# Nanobody substitutions against a Mesorhizobium DUF982 protein

A surface that mixes hydrophobic and charged side chains poses a double problem: a binder has to cover the nonpolar groups while leaving the charges either solvated or paired. The largely helical site on this DUF982 domain-containing protein, from an unclassified Mesorhizobium, was such a surface. All structures and binding effects described here were computed, and none was measured in a laboratory.

Target sequence: MKSFTLDGKRHKIHPKIPLQQIRWLIGRQHVGTPDAEIEELIIARAKDWPRAAIDSAKKFALLCHRKNQNLVKEMRL

Starting nanobody: QLQLVESGGGLVQAGGSMRLSCAASRNIADAPMGWHRQAPGKQRELVAKIKEDIPGWADSVKGRFTISRDNTKNTVYLQMNSLKVEDTAVYYCAALDLERGSLYWGQGTQVTVSS

Folding the sequences together gives this model.
């Protein structure tokens, strides 16, 4: 089982998930993009994945999205 | 990793001008960037920003400071005119790399405005 750390918290995640590719994908989105659209991006790329992997990828994508929102706030953008 | 190196700071008389540069270690086209400053005993504050080639400024410097970007040199500039003693601070360059989920800061350059 793979894990990652975000904002000081460890999260377990499905080992087959391409974490870096997802992070780059979410980093290209506007920080105002609704969560549902973020999830749709993952579903579109993962339609042949096991459900547990899809759920993990959506969770990771939303965490990345939240971090990006916080960074924009920190820089006062 | 992204490194930001500020230059151009120093001592200047009130009413004078100064240009700060922030050189990035790699291509930073499209990255939101900004200049912040921190005076002794005060919180760091945004001074100027540039996002999608659209500049923005804090009210205290609007009309006096100009931010610009030269993507061919991976450099952002802060032109500071009509400087006041209140502008004395350490000036920091910042860049967002949202694809990596990172915010990068330079080490800062001191600007001192004397009367």
């Amino acid at each position: 089982m793979k894990s990652f750390t975000l904002d000081g918290k460890r999260h377990k995640i499905h080992p087959k998930i391409p974490l870096q590719q997802i992070r780059w994908l979410i980093g290209r989105q506007h920080v105002g993009t609704p969560d549902a659209e973020i999830e749709e991006l993952i579903i579109a790329r993962a339609k042949d994945w096991p459900r547990a992997a899809i759920d993990s990828a959506k969770k990771f994508a939303l965490l990345c999205h939240r971090k990006n929102q916080n960074l924009v706030k920190e820089m006062r953008l | 990793q992204l490194q930001l190196v500020e230059s151009g700071g120093g001592l200047v008389q009130a009413g004078g001008s100064m240009r700060l540069s922030c050189a990035a270690s790699r291509n930073i086209a499209d990255a939101p960037m900004g200049w912040h400053r921190q005076a002794p005993g005060k919180q760091r504050e945004l001074v100027a920003k540039i996002k999608e080639d659209i500049p923005g400024w804090a009210d205290s410097v609007k009309g006096r400071f100009t931010i610009s970007r030269d993507n061919t040199k991976n450099t952002v500039y802060l032109q500071m005119n009509s400087l006041k003693v209140e502008d004395t601070a350490v000036y920091y360059c910042a860049a967002l790399d949202l694809e990596r989920g990172s915010l990068y800061w330079g080490q800062g350059t001191q600007v001192t405005v004397s009367s």

Numbering runs sequentially along each chain, without an antibody scheme. The nanobody met the target through its binding loops (CDR1, CDR2 and CDR3) and part of its framework. Each variant was made from, and compared with, the best design so far, called the incumbent.

## P32→I

With P32→I in CDR1, computed binding went up sharply. Proline had rested against the target's terminal residue, L77, whereas isoleucine lay against target M75. In the binder's framework, H36 gained a hydrogen bond to the backbone of target E74 and L46 gained contact with target M75 and L77, although L103 in CDR3 lost its contact with M75.

A larger, branched hydrocarbon probably helped the binder settle around the target's nonpolar end. This variant became the incumbent.

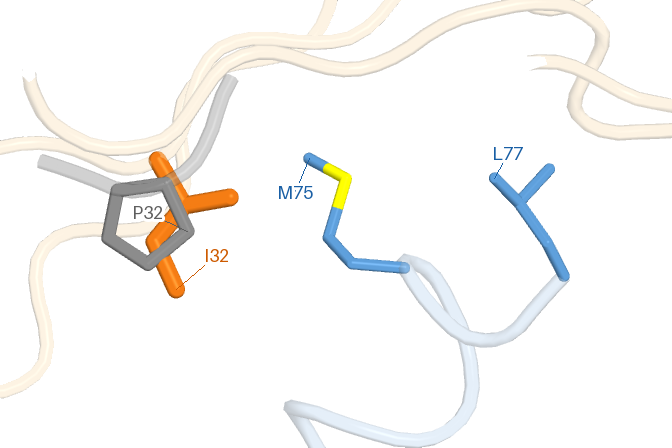
Binder P32→I beside target M75 and L77, with the old side chain gray, the new one orange and target residues blue. Each close-up shows one of several predicted models, with close polar atoms joined by dashes; some don't hold up in repeat predictions, and the text doesn't count them.

## E52→R and E99→R

The variant carrying E52→R in CDR2 and E99→R in CDR3 was predicted to bind worse. Position 52 had no persistent target contact with either side chain. Binder E99 had formed a hydrogen bond to target W24 and a salt bridge with target R28. Arginine still lay against both but made neither polar interaction. Placing like charges together may have been costly, though the substitutions were not tested separately.

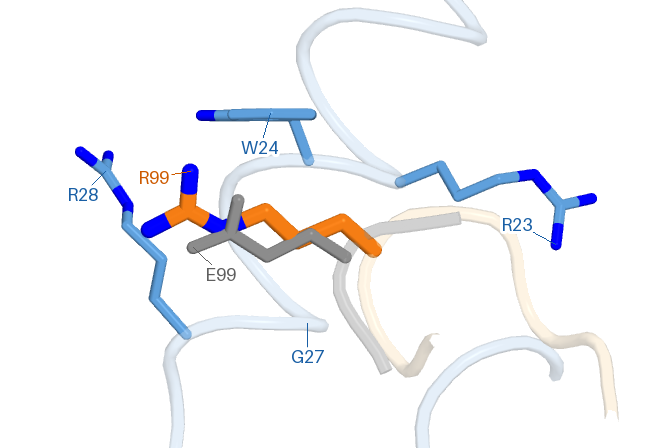
Binder E99→R with target R23, W24, G27 and R28.

## A95→W and G101→E

Computed binding fell steeply with A95→W and G101→E, both in CDR3. Binder A95 had only grazed target M75, while the backbone of G101 had hydrogen-bonded to target K67. The variant could not be placed reliably on the target, so the bulk of tryptophan, the new charge or both could have been responsible.

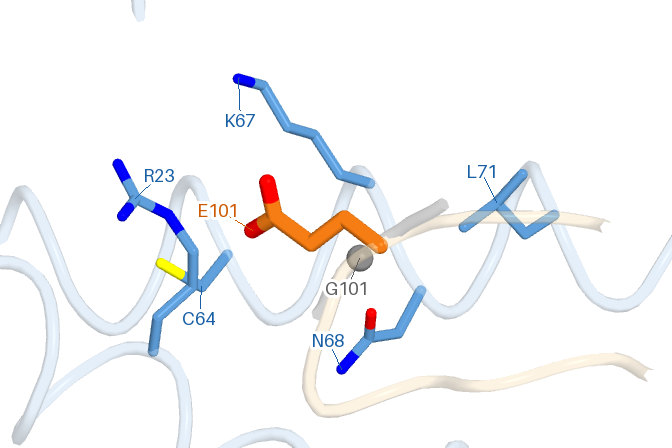
Binder G101→E with target R23, C64, K67, N68 and L71.

## G101→R

On its own, G101→R was predicted to bind far worse. No dependable complex emerged to show what became of the backbone hydrogen bond to target K67. A long, positively charged side chain was plausibly a poor neighbour for that lysine.

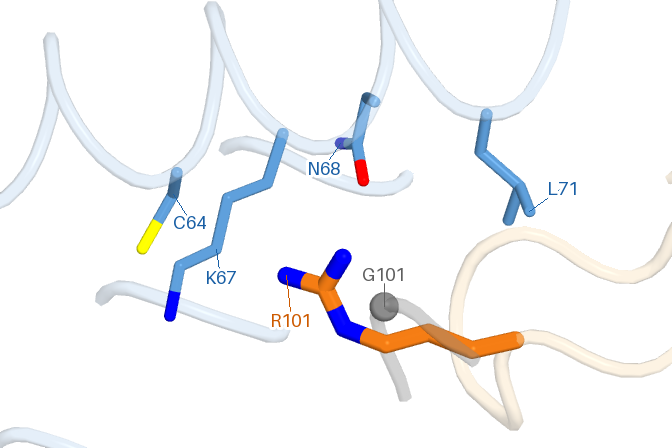
Binder G101→R with target C64, K67, N68 and L71.

## G56→S

The CDR2 substitution G56→S left computed binding essentially unchanged. Glycine and serine each only brushed target L77, suggesting a peripheral position with room for a small polar group. Binder H36 lost its packing against target M75, and binder K49 against target L77, at no evident net cost. The incumbent kept G56.

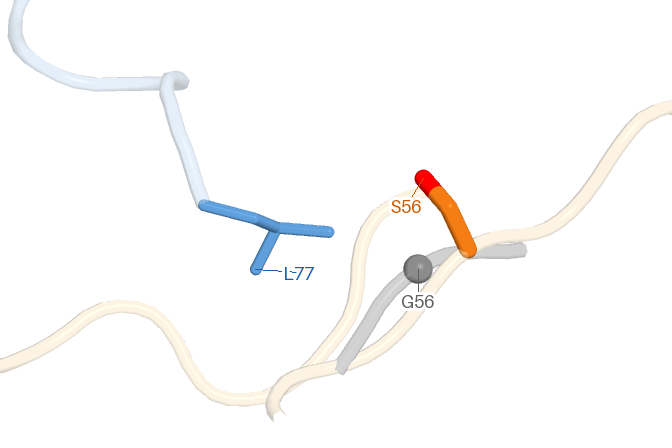
Binder G56→S beside target L77.

## E99→W and S102→L

Pairing E99→W with S102→L in CDR3 sent computed binding far down. Tryptophan retained contact with target W24 but gave up glutamate's hydrogen bond to it and the salt bridge with target R28. Binder S102 had skimmed target L71, and leucine did little more, lightly touching K67 and L71.

Binder H36 and K49 also lost their hydrogen bonds to the target backbone at E74 and M75. The added hydrophobic bulk apparently found too little new packing to repay these losses.

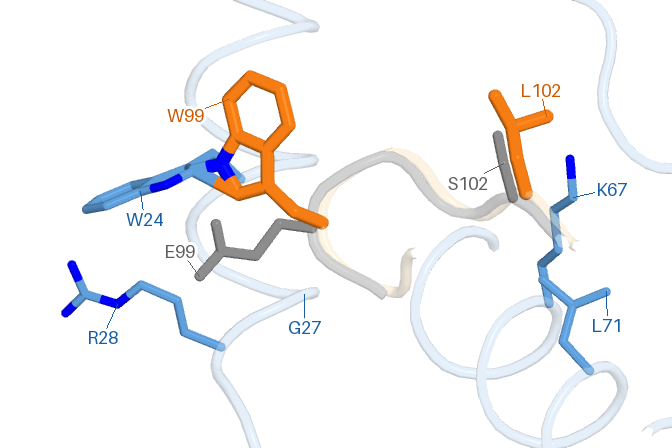
Binder E99→W and S102→L with target W24, G27, R28, K67 and L71.

## L96→Y and L98→Q

The CDR3 pair L96→Y and L98→Q was predicted to bind much worse. In the incumbent, L96 sat against the hydrophobic cluster of target L71, V72 and M75, and L98 lay against target G27, N68 and V72. The variant had no trustworthy bound arrangement. A broad phenol ring and a polar amide may each have been poor replacements for leucine on this mostly nonpolar surface.

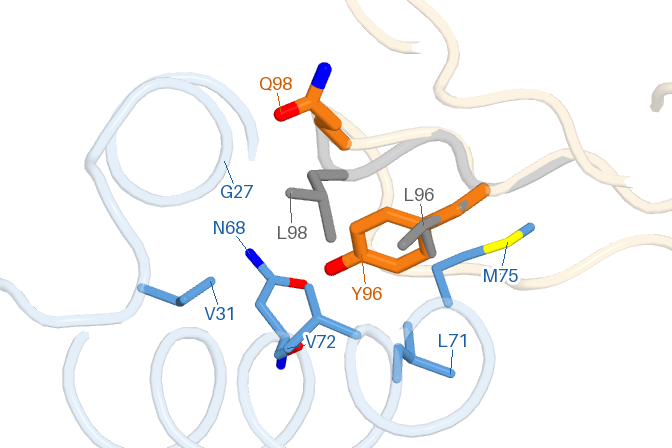
Binder L96→Y and L98→Q, laid onto the earlier design's pose, with target G27, V31, N68, L71, V72 and M75.

## L96→I

With L96→I alone, computed binding dropped greatly. Leucine's packing against target L71, V72 and M75 gave way to an uncertain placement of the whole binder. Isoleucine has the same size and similar hydrophobicity but branches closer to the backbone, so side-chain shape, or its effect on the loop, probably mattered here.

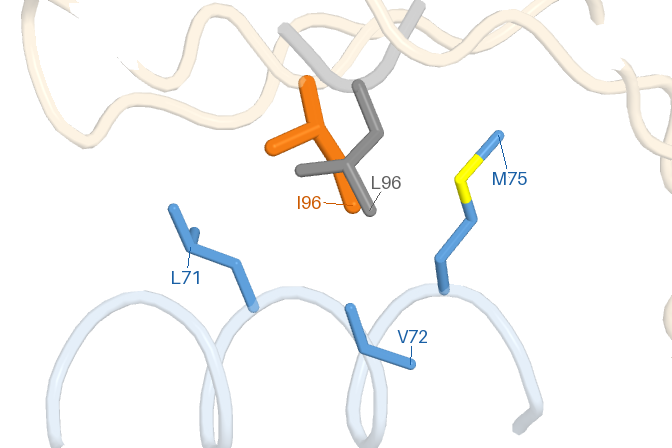
Binder L96→I with target L71, V72 and M75.

## L96→R and L98→D

A large fall in computed binding followed L96→R and L98→D. Both binder leucines had contacted target V72 and its neighbours, and no convincing complex was obtained without them. Burying a charge means stripping away its water, a cost that this uncharged patch was unlikely to repay.

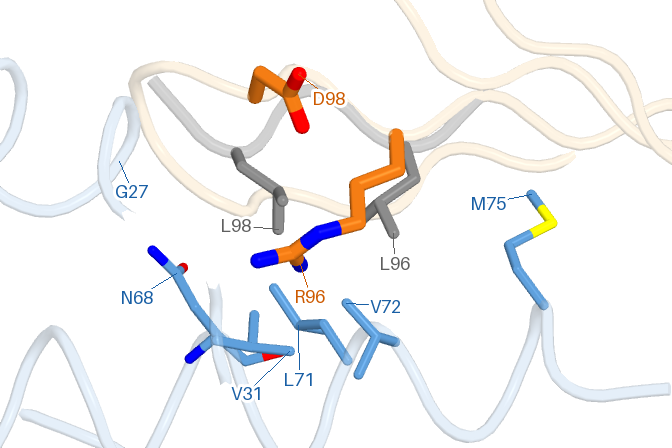
Binder L96→R and L98→D, laid onto the earlier design's pose, with target G27, V31, N68, L71, V72 and M75.

## G34→K and L98→T

Combining G34→K in CDR1 with L98→T gave a variant predicted to bind far worse. The binder also sat differently on the target. G34 had been at the edge of target M75, but lysine formed salt bridges with target E37 and E40. Threonine left the leucine's site at target G27, N68 and V72 and only grazed A44 and K47. The new salt bridges thus belonged to another binding arrangement and did not reinforce the original one.

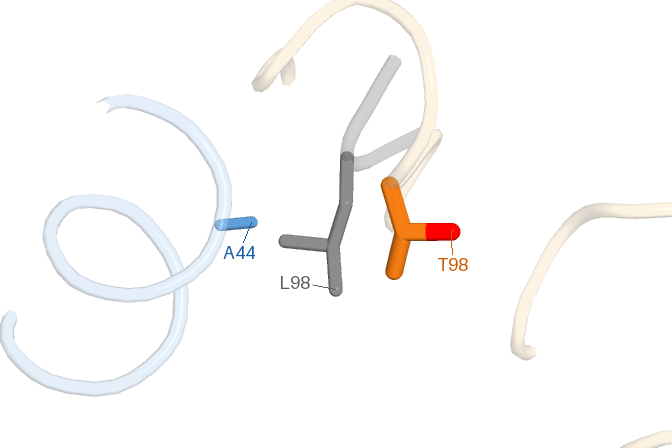
Binder L98→T near target A44, with the old binder laid onto the new pose.

## L96→H and L103→D

Computed binding went down heavily with L96→H and L103→D in CDR3. Binder L96 had covered target L71, V72 and M75, and binder L103 had leaned on target E74. The new contacts could not be established. Histidine may have been too polar for the cluster, and aspartate may have been repelled by E74.

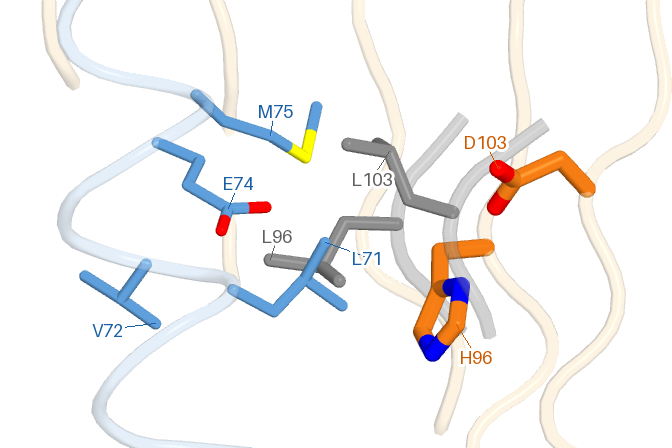
Binder L96→H and L103→D with target L71, V72, E74 and M75.

## A94→S and G101→E

Together, A94→S and G101→E in CDR3 were predicted to bind much worse. Position 94 stayed in marginal contact with target M75. Position 101 exchanged its backbone hydrogen bond to target K67 for packing and a salt bridge with target R23.

These contacts did not readily explain so large a loss. Partial burial of glutamate might have cost more than the ion pair returned, but serine could also have contributed.

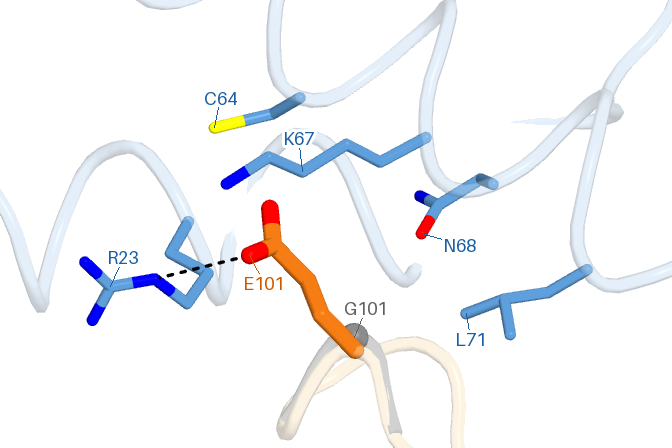
Binder G101→E with target R23, C64, K67, N68 and L71.

## E99→G and G101→V

Computed binding went up with E99→G and G101→V. Glycine at 99 surrendered the interactions with target W24 and R28 and made a backbone hydrogen bond to target Q20. Valine at 101 lost the backbone hydrogen bond to target K67 but nestled among target R23, C64, K67 and N68. Binder H36 shifted its hydrogen bond from the backbone of target E74 to that of M75.

Arginine and lysine have hydrocarbon stems that can pack against a compact nonpolar group, which may explain why valine fitted where charged residues had fared poorly. Glycine may also have let the loop adjust, so the credit belonged to the pair. Both joined I32 in the new incumbent.

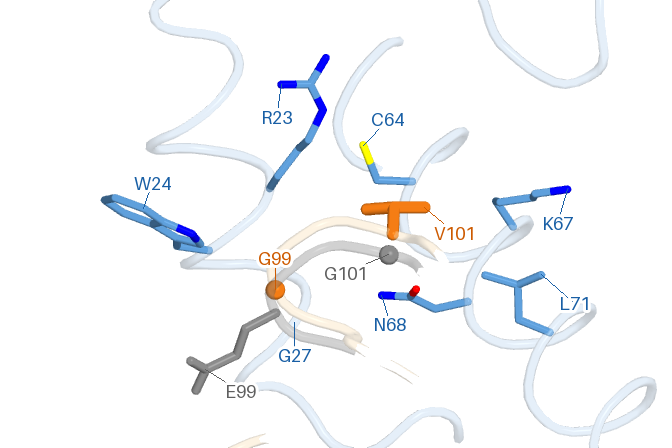
Binder E99→G and G101→V with target R23, W24, G27, C64, K67, N68 and L71.

## R100→G

The CDR3 variant R100→G was predicted to bind far worse. Arginine had made only glancing contact with target Q20 and R23, yet without it the binder had no reliable placement. Direct contacts did not account for this. One possibility was that consecutive glycines at 99 and 100 left the loop too flexible.

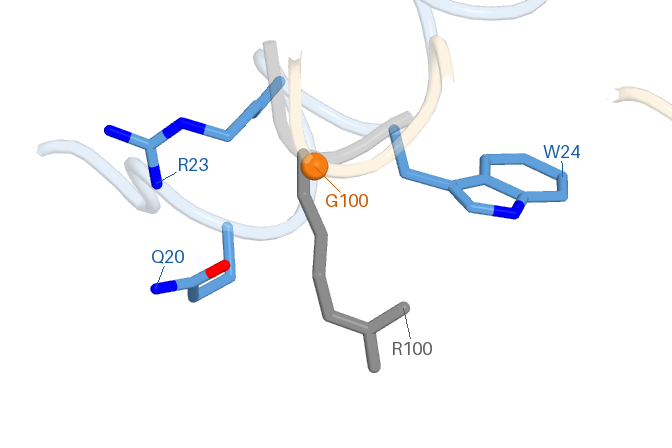
Binder R100→G with target Q20, R23 and W24.

## L96→I and G99→H

With L96→I and G99→H, computed binding went down. Isoleucine kept leucine's partners, target L71, V72 and M75. Histidine replaced the bond to target Q20 with one to the backbone of target W24 and lay against W24, G27 and R28, while binder L46 lost contact with target R76. The earlier result for L96→I alone made isoleucine the likelier cause, without clearing histidine.

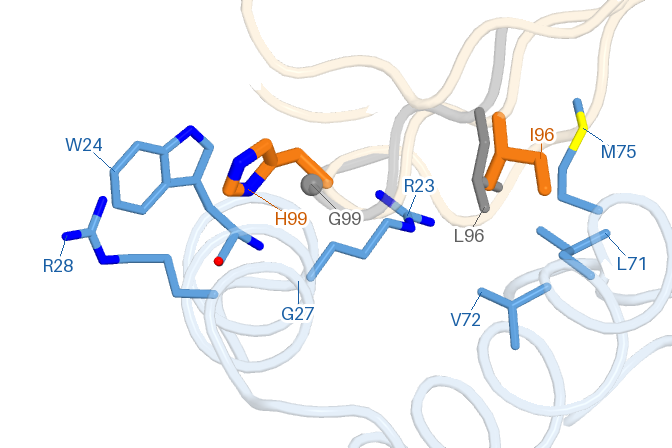
Binder G99→H and L96→I with target R23, W24, G27, R28, L71, V72 and M75.

## W57→Y and G99→S

The variant with W57→Y in CDR2 and G99→S was predicted to bind better. Tyrosine lightly touched target L77, where tryptophan had made no lasting contact. Serine preserved the backbone hydrogen bond to target Q20 and added packing against target W24.

Binder L46 regained contact with target M75 and L77, while binder H36 left M75 and again bonded to the backbone of target E74. Either substitution might have improved the fit, and both were carried forward.

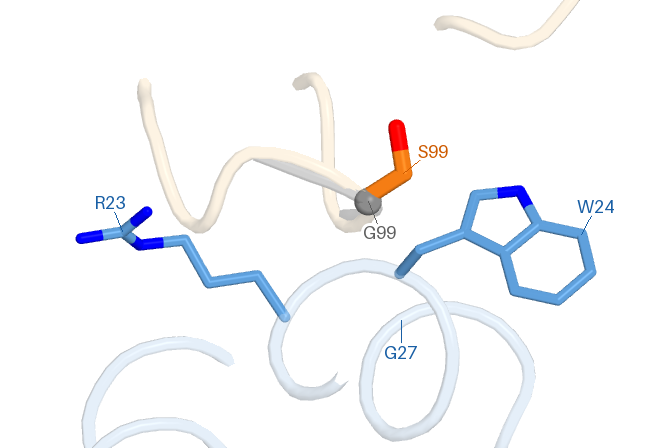
Binder G99→S with target R23, W24 and G27.

## The resulting design: P32→I, W57→Y, E99→S and G101→V

That incumbent was the best design of the series. It was predicted to bind far better than the starting nanobody, and its interface was modelled with confidence.

Final nanobody: QLQLVESGGGLVQAGGSMRLSCAASRNIADAIMGWHRQAPGKQRELVAKIKEDIPGYADSVKGRFTISRDNTKNTVYLQMNSLKVEDTAVYYCAALDLSRVSLYWGQGTQVTVSS

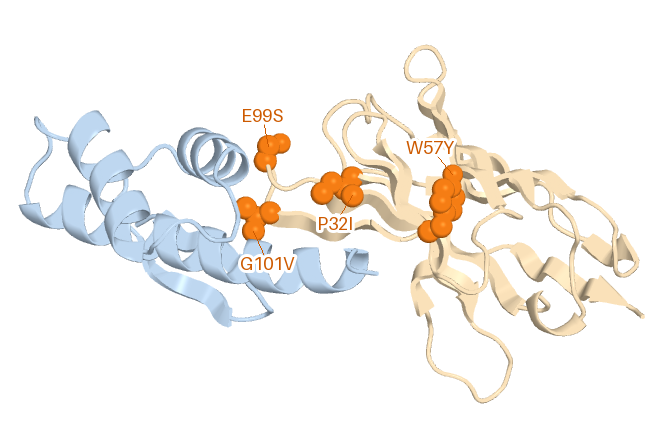
The whole final complex, with the target pale blue, the binder pale orange and side chains that differ from the start as orange spheres.

## What this target wanted from a binder

The predictions favored aliphatic side chains of particular shapes. Binder L96 covered target L71, V72 and M75, and even isoleucine was a poor substitute. Binder L98 and L103 extended this packing, though neither was changed in isolation. Isoleucine at binder position 32, against target M75, gave the only gain traceable to a single substitution. Binder H36, L46 and K49 held the end of the target chain through packing and hydrogen bonds to its backbone.

Further along CDR3, the favored combination was a small residue at 99 with its backbone bonded to target Q20, arginine retained at 100, and a compact hydrophobe at 101 among target R23, C64, K67 and N68. The preferences for S99 and V101, like that for Y57, rested on paired substitutions.

The predictions disfavored variants with polar or charged replacements for the binder's interface leucines, a bulky residue at 99, glycine at 100 or either charge at 101. Despite the charges around this site, they favored close nonpolar packing and backbone hydrogen bonds over added salt bridges.